Notes on a helical minibinder for a bacterial CYTH domain-containing protein

The target is a CYTH domain-containing protein from Bacteria, and the sequence used here may be one domain of it.

Target sequence: MKQNKRNQRLQLLEVELRAKIDRVNLLNNKILLNKEYLEIDMYYRYAPEINKDWVVRIRRHLNDFFVTYKSNKKFGEGAWSEVEMQINKEVADKLHDFFLSNKFILDVIIEKNRKNFQYKNFEINIDQIKDLGIFIEAEVITDNVEEGRERILELFLELDIPSKDITEKGYVTLMKEALNGKSTR

The binder is a 71-residue minibinder whose two helices, joined by a loop, both lie against the target.

Starting design: MSRERRREEIERLKRELDQVEELLERVREKKEESGGGDEALDQLEHLLDVLYSDIEEELRRVEREDEEDDF

This is the structural model for those sequences.
Amino acid sequence: MKQNKRNQRLQLLEVELRAKIDRVNLLNNKILLNKEYLEIDMYYRYAPEINKDWVVRIRRHLNDFFVTYKSNKKFGEGAWSEVEMQINKEVADKLHDFFLSNKFILDVIIEKNRKNFQYKNFEINIDQIKDLGIFIEAEVITDNVEEGRERILELFLELDIPSKDITEKGYVTLMKEALNGKSTR
Amino acid sequence: MSRERRREEIERLKRELDQVEELLERVREKKEESGGGDEALDQLEHLLDVLYSDIEEELRRVEREDEEDDF
Repeated sequence: MKQNKRNQRLQLLEVELRAKIDRVNLLNNKILLNKEYLEIDMYYRYAPEINKDWVVRIRRHLNDFFVTYKSNKKFGEGAWSEVEMQINKEVADKLHDFFLSNKFILDVIIEKNRKNFQYKNFEINIDQIKDLGIFIEAEVITDNVEEGRERILELFLELDIPSKDITEKGYVTLMKEALNGKSTR
Repeated sequence: MSRERRREEIERLKRELDQVEELLERVREKKEESGGGDEALDQLEHLLDVLYSDIEEELRRVEREDEEDDF
């Protein structure tokens, strides 16, 4: 077994915060749109009664497909270890069928229209999420997670986003909360 | 099944094997980077090994049928 020493604690991480907003044109006059696209993310959870720490995602981005393994087991909340590979549609379809035949459930589907912006050191997204609403997401790449969060909070304050609407939760969590809020009976 | 459709299926199955093998390589690389002992990566690798074997078996079956129909 090959063991890599951790080279350093200088590994860069994505830090992101989100807020629900009521309009898509929050940034229009000051920050230029970089790109806009549709994405469909299908999230699969293996043996969900015992697995809380990792998921597999098949993402369709236009005509491109990606499979992603995501885990937070080593890095804690808000930071993820990833393996991602572009695949063709045939493999995406095969993986979908195989997962559902092998103890995965299709946990959540996130369909979004994303407007992407670059502003200072932030990546900013305005997302319209089917059945969930409109959100702003800001990301920063940093080696200091707490500092990154503070920078995003300052940005949201500049944009007049109420602190009560800010969350660290991802869209998967938000969607599951929205669906569970409809009651189970 | 027509010969054209069967040969298309063979090529599709070969492409699937190539991509699943590449995915297995990436999972194995990630396991090495993590120092081992990651139960989730072990389970994912096992599942992908099974998938690879399933596709390989299907490919062999379709290839045998194609050879038999050439008489």

Structures and outcomes alike are computed: a model scores predicted interfaces, and nothing here is measured.

In the starting pose, helix 1 of the binder runs past target residues M85, I87, V91 and K94. Binder E16 forms a salt bridge with target K94, Q19 hydrogen-bonds to the backbone of N88, L23 sits against V67 and M85, and K30 reaches S81 and V83. Helix 2 brings mostly nonpolar side chains to the target: L41 and L44 meet Y69, L47 fits among Y46, F98, N102 and F104, and V50 and L51 cover F98. Binder Q43 hydrogen-bonds to Y46. Each mutant below is compared with the parent sequence, the running best at that point.

The first mutant carries L13H, in helix 1. L13H is predicted to be a large loss for binding, and the parent sequence stays. L13 only grazes target K94, and H13 has no reliable modelled position. The swap of a nonpolar side chain for a polar one is a plausible cause, but so slight a contact cannot confirm it.

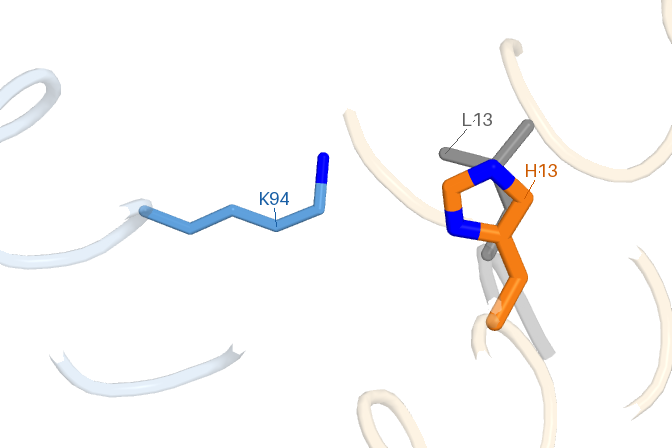
Close-up of L13H beside target K94, with the old side chain gray, the new one orange and the target residue blue. The close-ups each come from a single predicted structure, whose polar contacts are dashed; the text follows the consensus of the predictions, so the two can differ.

Next is V50A, in helix 2. Log entry for V50A: binder likely much looser than the parent sequence, by prediction, so the substitution is dropped. V50 rests against target F98, a large aromatic residue. The model gives A50 no dependable placement, so the contacts cannot show whether the smaller side chain is what costs affinity.

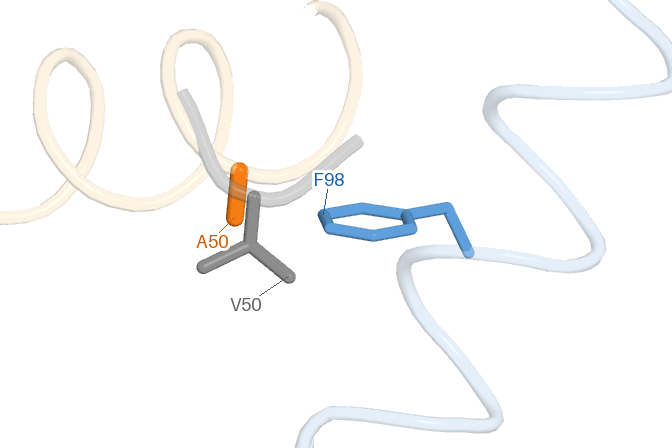
Close-up of V50A, drawn with target F98.

The E32T mutant changes a helix 1 residue with no lasting target contact. In silico, its affinity declines strongly relative to the parent sequence, which is kept. T32 makes no lasting contact either. Elsewhere, binder E16 gains packing on target E90 and R26 on V83, while A40 loses Y69 and Q43 loses its hydrogen bond to Y46. This mixture does not clearly explain so large a predicted drop.

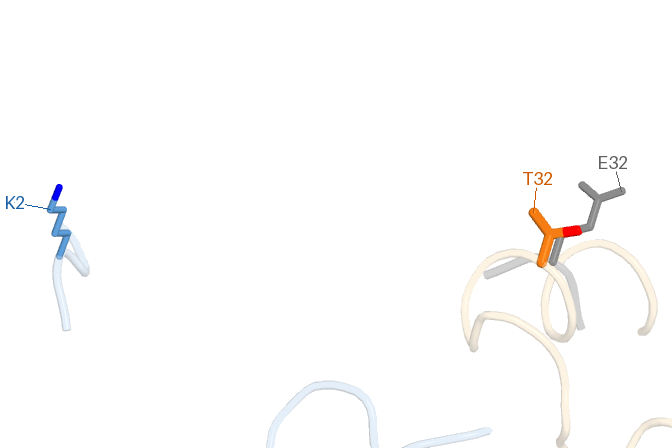
Close-up of E32T, drawn with target K2.

Three substitutions come together in the next mutant: R12V in helix 1, D38E in the loop and E39V at the start of helix 2. In silico, the trio should lower affinity for the target by a wide margin, and the parent sequence stays. R12 packs against target E90, its opposite in charge, though it also sits near the like-charged K94. D38 lightly touches Y69 and K73, and E39 touches K73. None of the new side chains is placed with confidence. Losing the positive charge facing E90 may contribute, but the three effects cannot be separated.

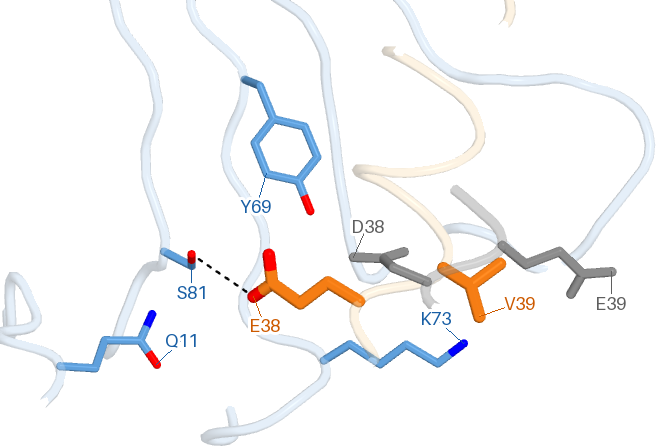
Close-up of D38E and E39V, drawn with target Q11, Y69, K73 and S81.

Another helix 1 trio follows: E9L, R15E and K30Q. The combination is predicted to be a large loss for binding and is not carried forward. E9 and R15 have no lasting target contacts, whereas K30 hydrogen-bonds to target S81 and packs on S81 and V83. The new side chains lack a trustworthy pose, so the contacts do not say which change matters.

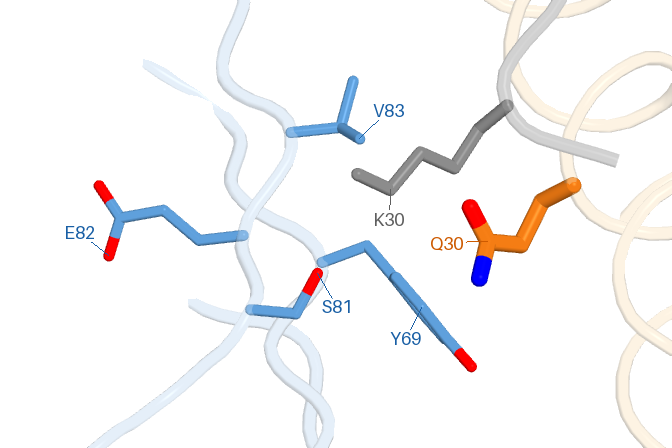
Close-up of K30Q, drawn with target Y69, S81, E82 and V83.

S34T is a small change near the end of helix 1, adding a methyl group to a polar side chain. Log entry for S34T: binder likely tighter than the parent sequence, by prediction. It becomes the new parent. S34 has no lasting target contact, while the backbone of T34 hydrogen-bonds to target K74, and binder E16 also packs on E90. The added hydrogen bond may help, although it comes from the backbone rather than the new side chain.

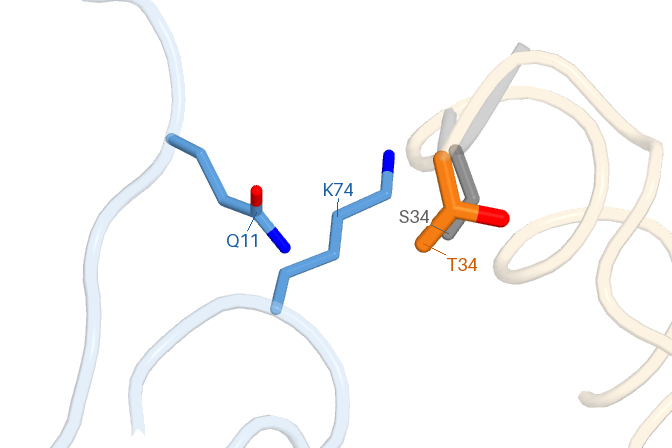
Close-up of S34T, drawn with target Q11 and K74.

With T34 in place, the next mutant is L48V, in helix 2. In silico, the affinity of the L48V variant declines strongly relative to the parent sequence, so L48 is retained. L48 just reaches target L95, and the shorter V48 has no lasting contact. Nearby, binder L47 also loses its packing on Y46. These are small changes for a large predicted loss, and the cause stays open.

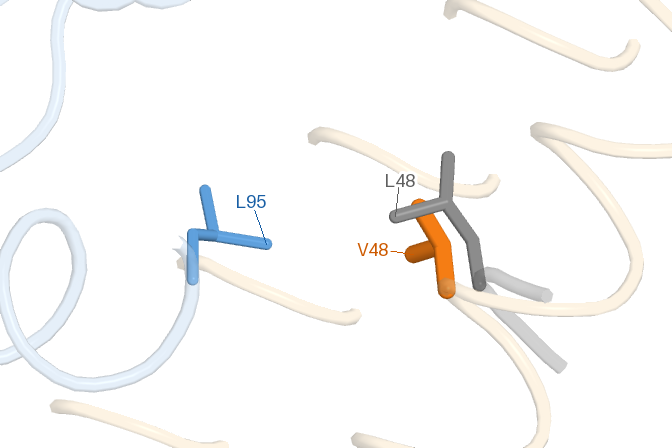
Close-up of L48V, drawn with target L95.

L41T replaces a nonpolar helix 2 residue with a smaller, polar one. In silico, L41T should greatly lower affinity for the target, and it is set aside. L41 packs firmly on target Y69, while T41 makes only light contact. Binder R12 also loses E90, L47 loses Y46, and binder E39 comes near the like-charged target E49. The likely reason is the loss of nonpolar cover over the aromatic Y69.

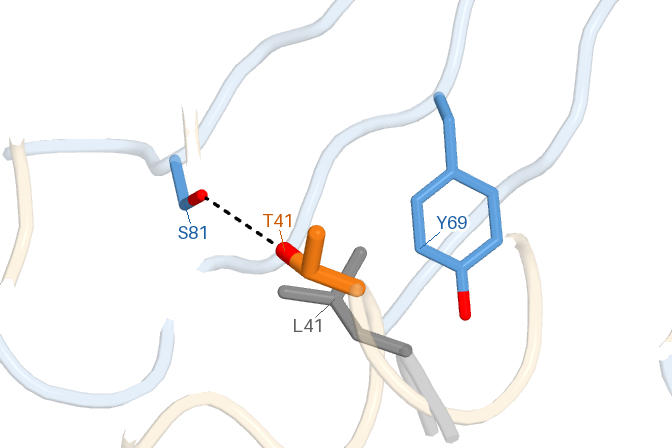
Close-up of L41T, drawn with target Y69 and S81.

Q19F and E22R are made together in helix 1. The pair is predicted to be a large loss for binding, and the parent sequence stands. Q19 packs on target M85, I87, N88 and V91 and hydrogen-bonds to the backbone of N88, while E22 packs on M85. Neither replacement has a reliable pose. Phenylalanine's side chain cannot make the hydrogen bond that glutamine makes, which may matter, but E22R is not ruled out as a cause.

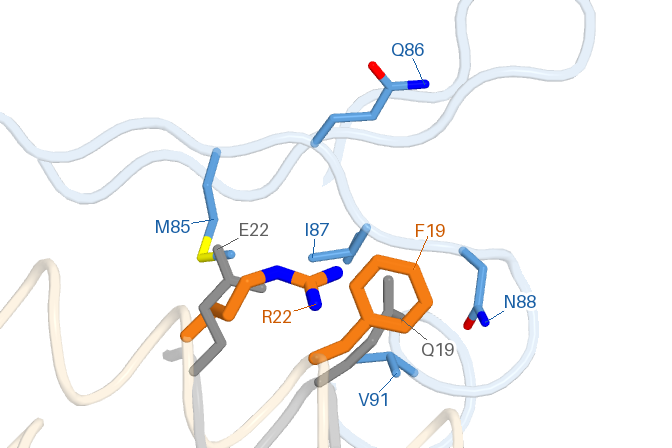
Close-up of Q19F and E22R, drawn with target M85, Q86, I87, N88 and V91.

The next mutant pairs R26K in helix 1 with Q43I in helix 2. Log entry for R26K with Q43I: binder likely tighter than the parent sequence, by prediction. Both substitutions are carried forward. K26 gives up R26's hydrogen bond to the backbone of target E84 but packs on V83 as well as M85. I43 trades Q43's hydrogen bond to Y46 for nonpolar packing on the same ring. Binder K30 now hydrogen-bonds to the backbone of E82. A nonpolar side chain suits an aromatic neighbor, but the two contributions are not separated.

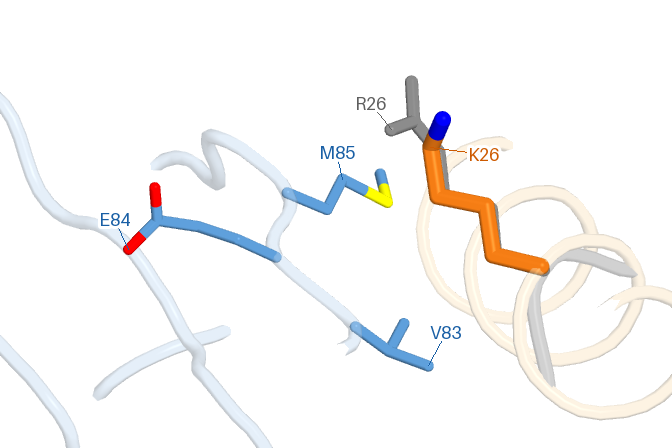
Close-up of R26K, drawn with target V83, E84 and M85.

K30V and E32A in helix 1 are then combined with L51M in helix 2. In silico, the affinity of this triple variant declines strongly relative to the parent sequence, which is unchanged. K30 hydrogen-bonds to the backbone of target E82 and packs on V83, E32 has no lasting contact, and L51 packs on L95 and F98. No replacement is confidently placed. Valine's side chain cannot hydrogen-bond to E82, a possible part of the loss, though the trio hides each share.

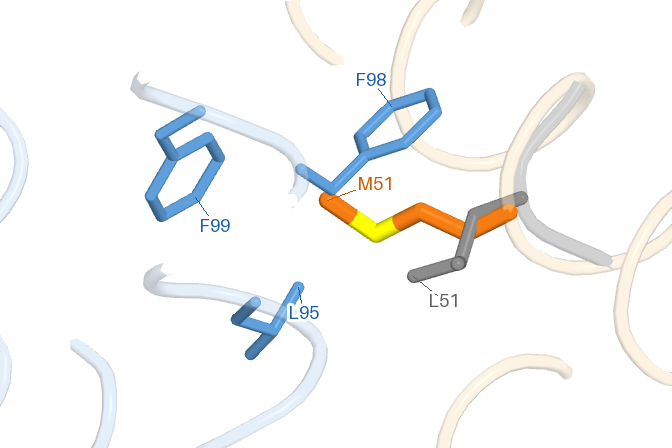
Close-up of L51M, laid onto the earlier design's pose, with target L95, F98 and F99.

Another triple mutant joins K30E in helix 1 with A40G and L44F in helix 2. In silico, K30E, A40G and L44F together should raise affinity for the target, and all three enter the parent sequence. E30 hydrogen-bonds to the backbone of target E82 and packs on S81, E82 and V83. G40 only skims W54 and Y69, where A40 packed. F44 reaches V56 and F99 as well as Y69. Binder D38 gains hydrogen bonds to Y69 and S81, and V27 gains V83, while K26 loses V83. The larger aromatic ring at position 44 plausibly helps by covering more nonpolar surface, but no single substitution earns the credit.

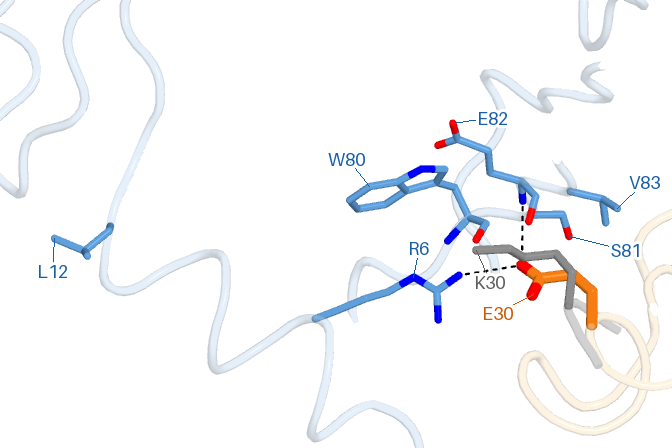
Close-up of K30E, drawn with target R6, L12, W80, S81, E82 and V83.

L51M is now made alone in helix 2. It is predicted to be binding-neutral, and the parent sequence keeps L51. M51 still packs on target L95 and F98 and adds K94, while binder L47 loses Y46. Both side chains are nonpolar and of similar size, which fits the small effect. The earlier loss with K30V and E32A may therefore lie mainly with those partners, although the parent has changed since.

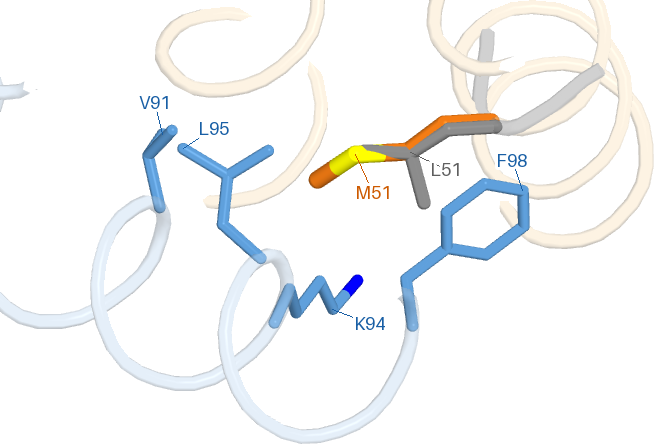
Close-up of L51M, drawn with target V91, K94, L95 and F98.

E33M in helix 1 is combined with L48V and L51F in helix 2. Log entry for this trio: binder likely on par with the parent sequence, by prediction, so nothing is carried forward. Neither E33 nor M33 has a lasting target contact, and V48 loses L48's light touch on L95. F51 keeps L95 and F98 and adds V91 and K94. Binder T34 gains S81, but L47 loses N102 and I55 loses K94. Gains and losses may offset. L48V, so costly alone in an earlier parent, is tolerated in this company.

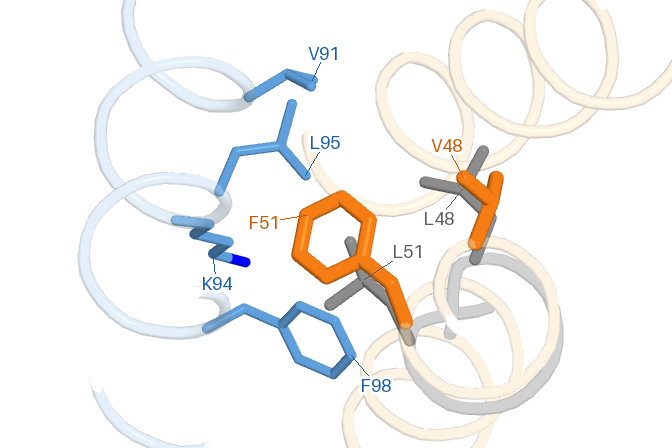
Close-up of L51F and L48V, drawn with target V91, K94, L95 and F98.

E22K reverses a charge in helix 1. In silico, the affinity of the E22K variant is on par with the parent sequence, and E22 stays. Both E22 and K22 pack on target M85, an uncharged residue, which may be why the reversal matters little. Binder Q19 loses a hydrogen bond to N88, and R12 comes near the like-charged K94. The result shifts suspicion for the earlier paired loss toward Q19F, without proving it, since arginine is not lysine.

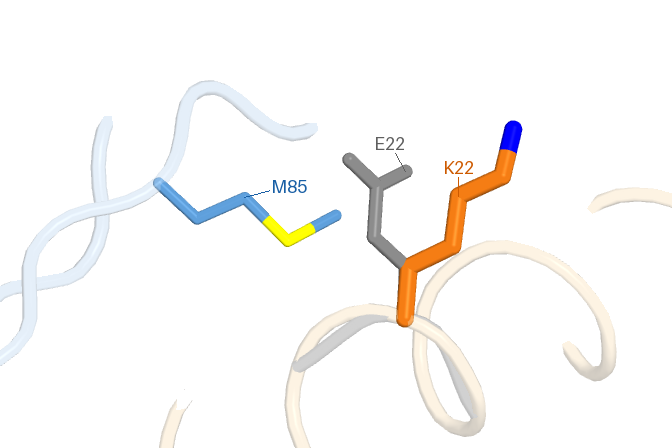
Close-up of E22K, drawn with target M85.

The next mutant combines G37L in the loop with L47V and V50S in helix 2. In silico, the three together should not alter affinity for the target, so the parent sequence remains. L37, like G37, only brushes target F75. V47 loses Y46 and F104 but gains F99, and S50 still packs on F98. T34 gains F75 and S81, and D38 packs on Y69. New contacts may compensate for lost ones. S50 is also small, so the earlier V50A loss cannot be put down to size alone.

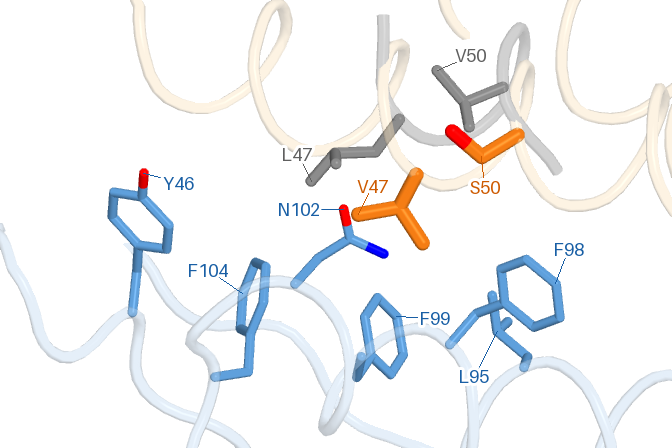
Close-up of L47V and V50S, drawn with target Y46, L95, F98, F99, N102 and F104.

The overall best is the parent sequence that stands at this point, carrying S34T, R26K, Q43I, K30E, A40G and L44F. It is predicted to bind far better than the starting design, with a confidently modelled interface.

Final design: MSRERRREEIERLKRELDQVEELLEKVREEKEETGGGDEGLDIFEHLLDVLYSDIEEELRRVEREDEEDDF

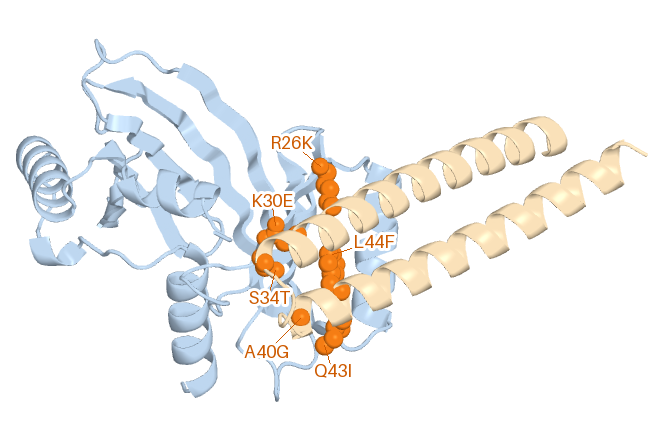
The whole final complex, with the target pale blue, the binder pale orange and the side chains that differ from the start shown as orange spheres.

What this target wants, as far as the predictions go, is two helices with different chemistry. On helix 1, they favor an acid at E16 to pair with target K94, a nonpolar L23 against V67 and M85, and Q19, whose hydrogen bonding to N88 is best left alone. Position 22 accepts either charge against M85. Position 30 suits a side chain that can hydrogen-bond to the backbone of E82. Glutamate does so in a winning trio, while valine and glutamine appear only in losing ones.

On helix 2, the predictions favor nonpolar side chains facing target aromatics: L41 on Y69, I43 on Y46 and W54, F44 on V56, Y69 and F99, and L47 and L51 around F98. Position 51 tolerates methionine, and phenylalanine in company. The clearest thing to avoid is a polar residue at position 41. L13H and E32T are also predicted to be costly, though their contacts do not show why. Positions 48 and 50 call for caution, because single changes there look harmful while grouped ones do not.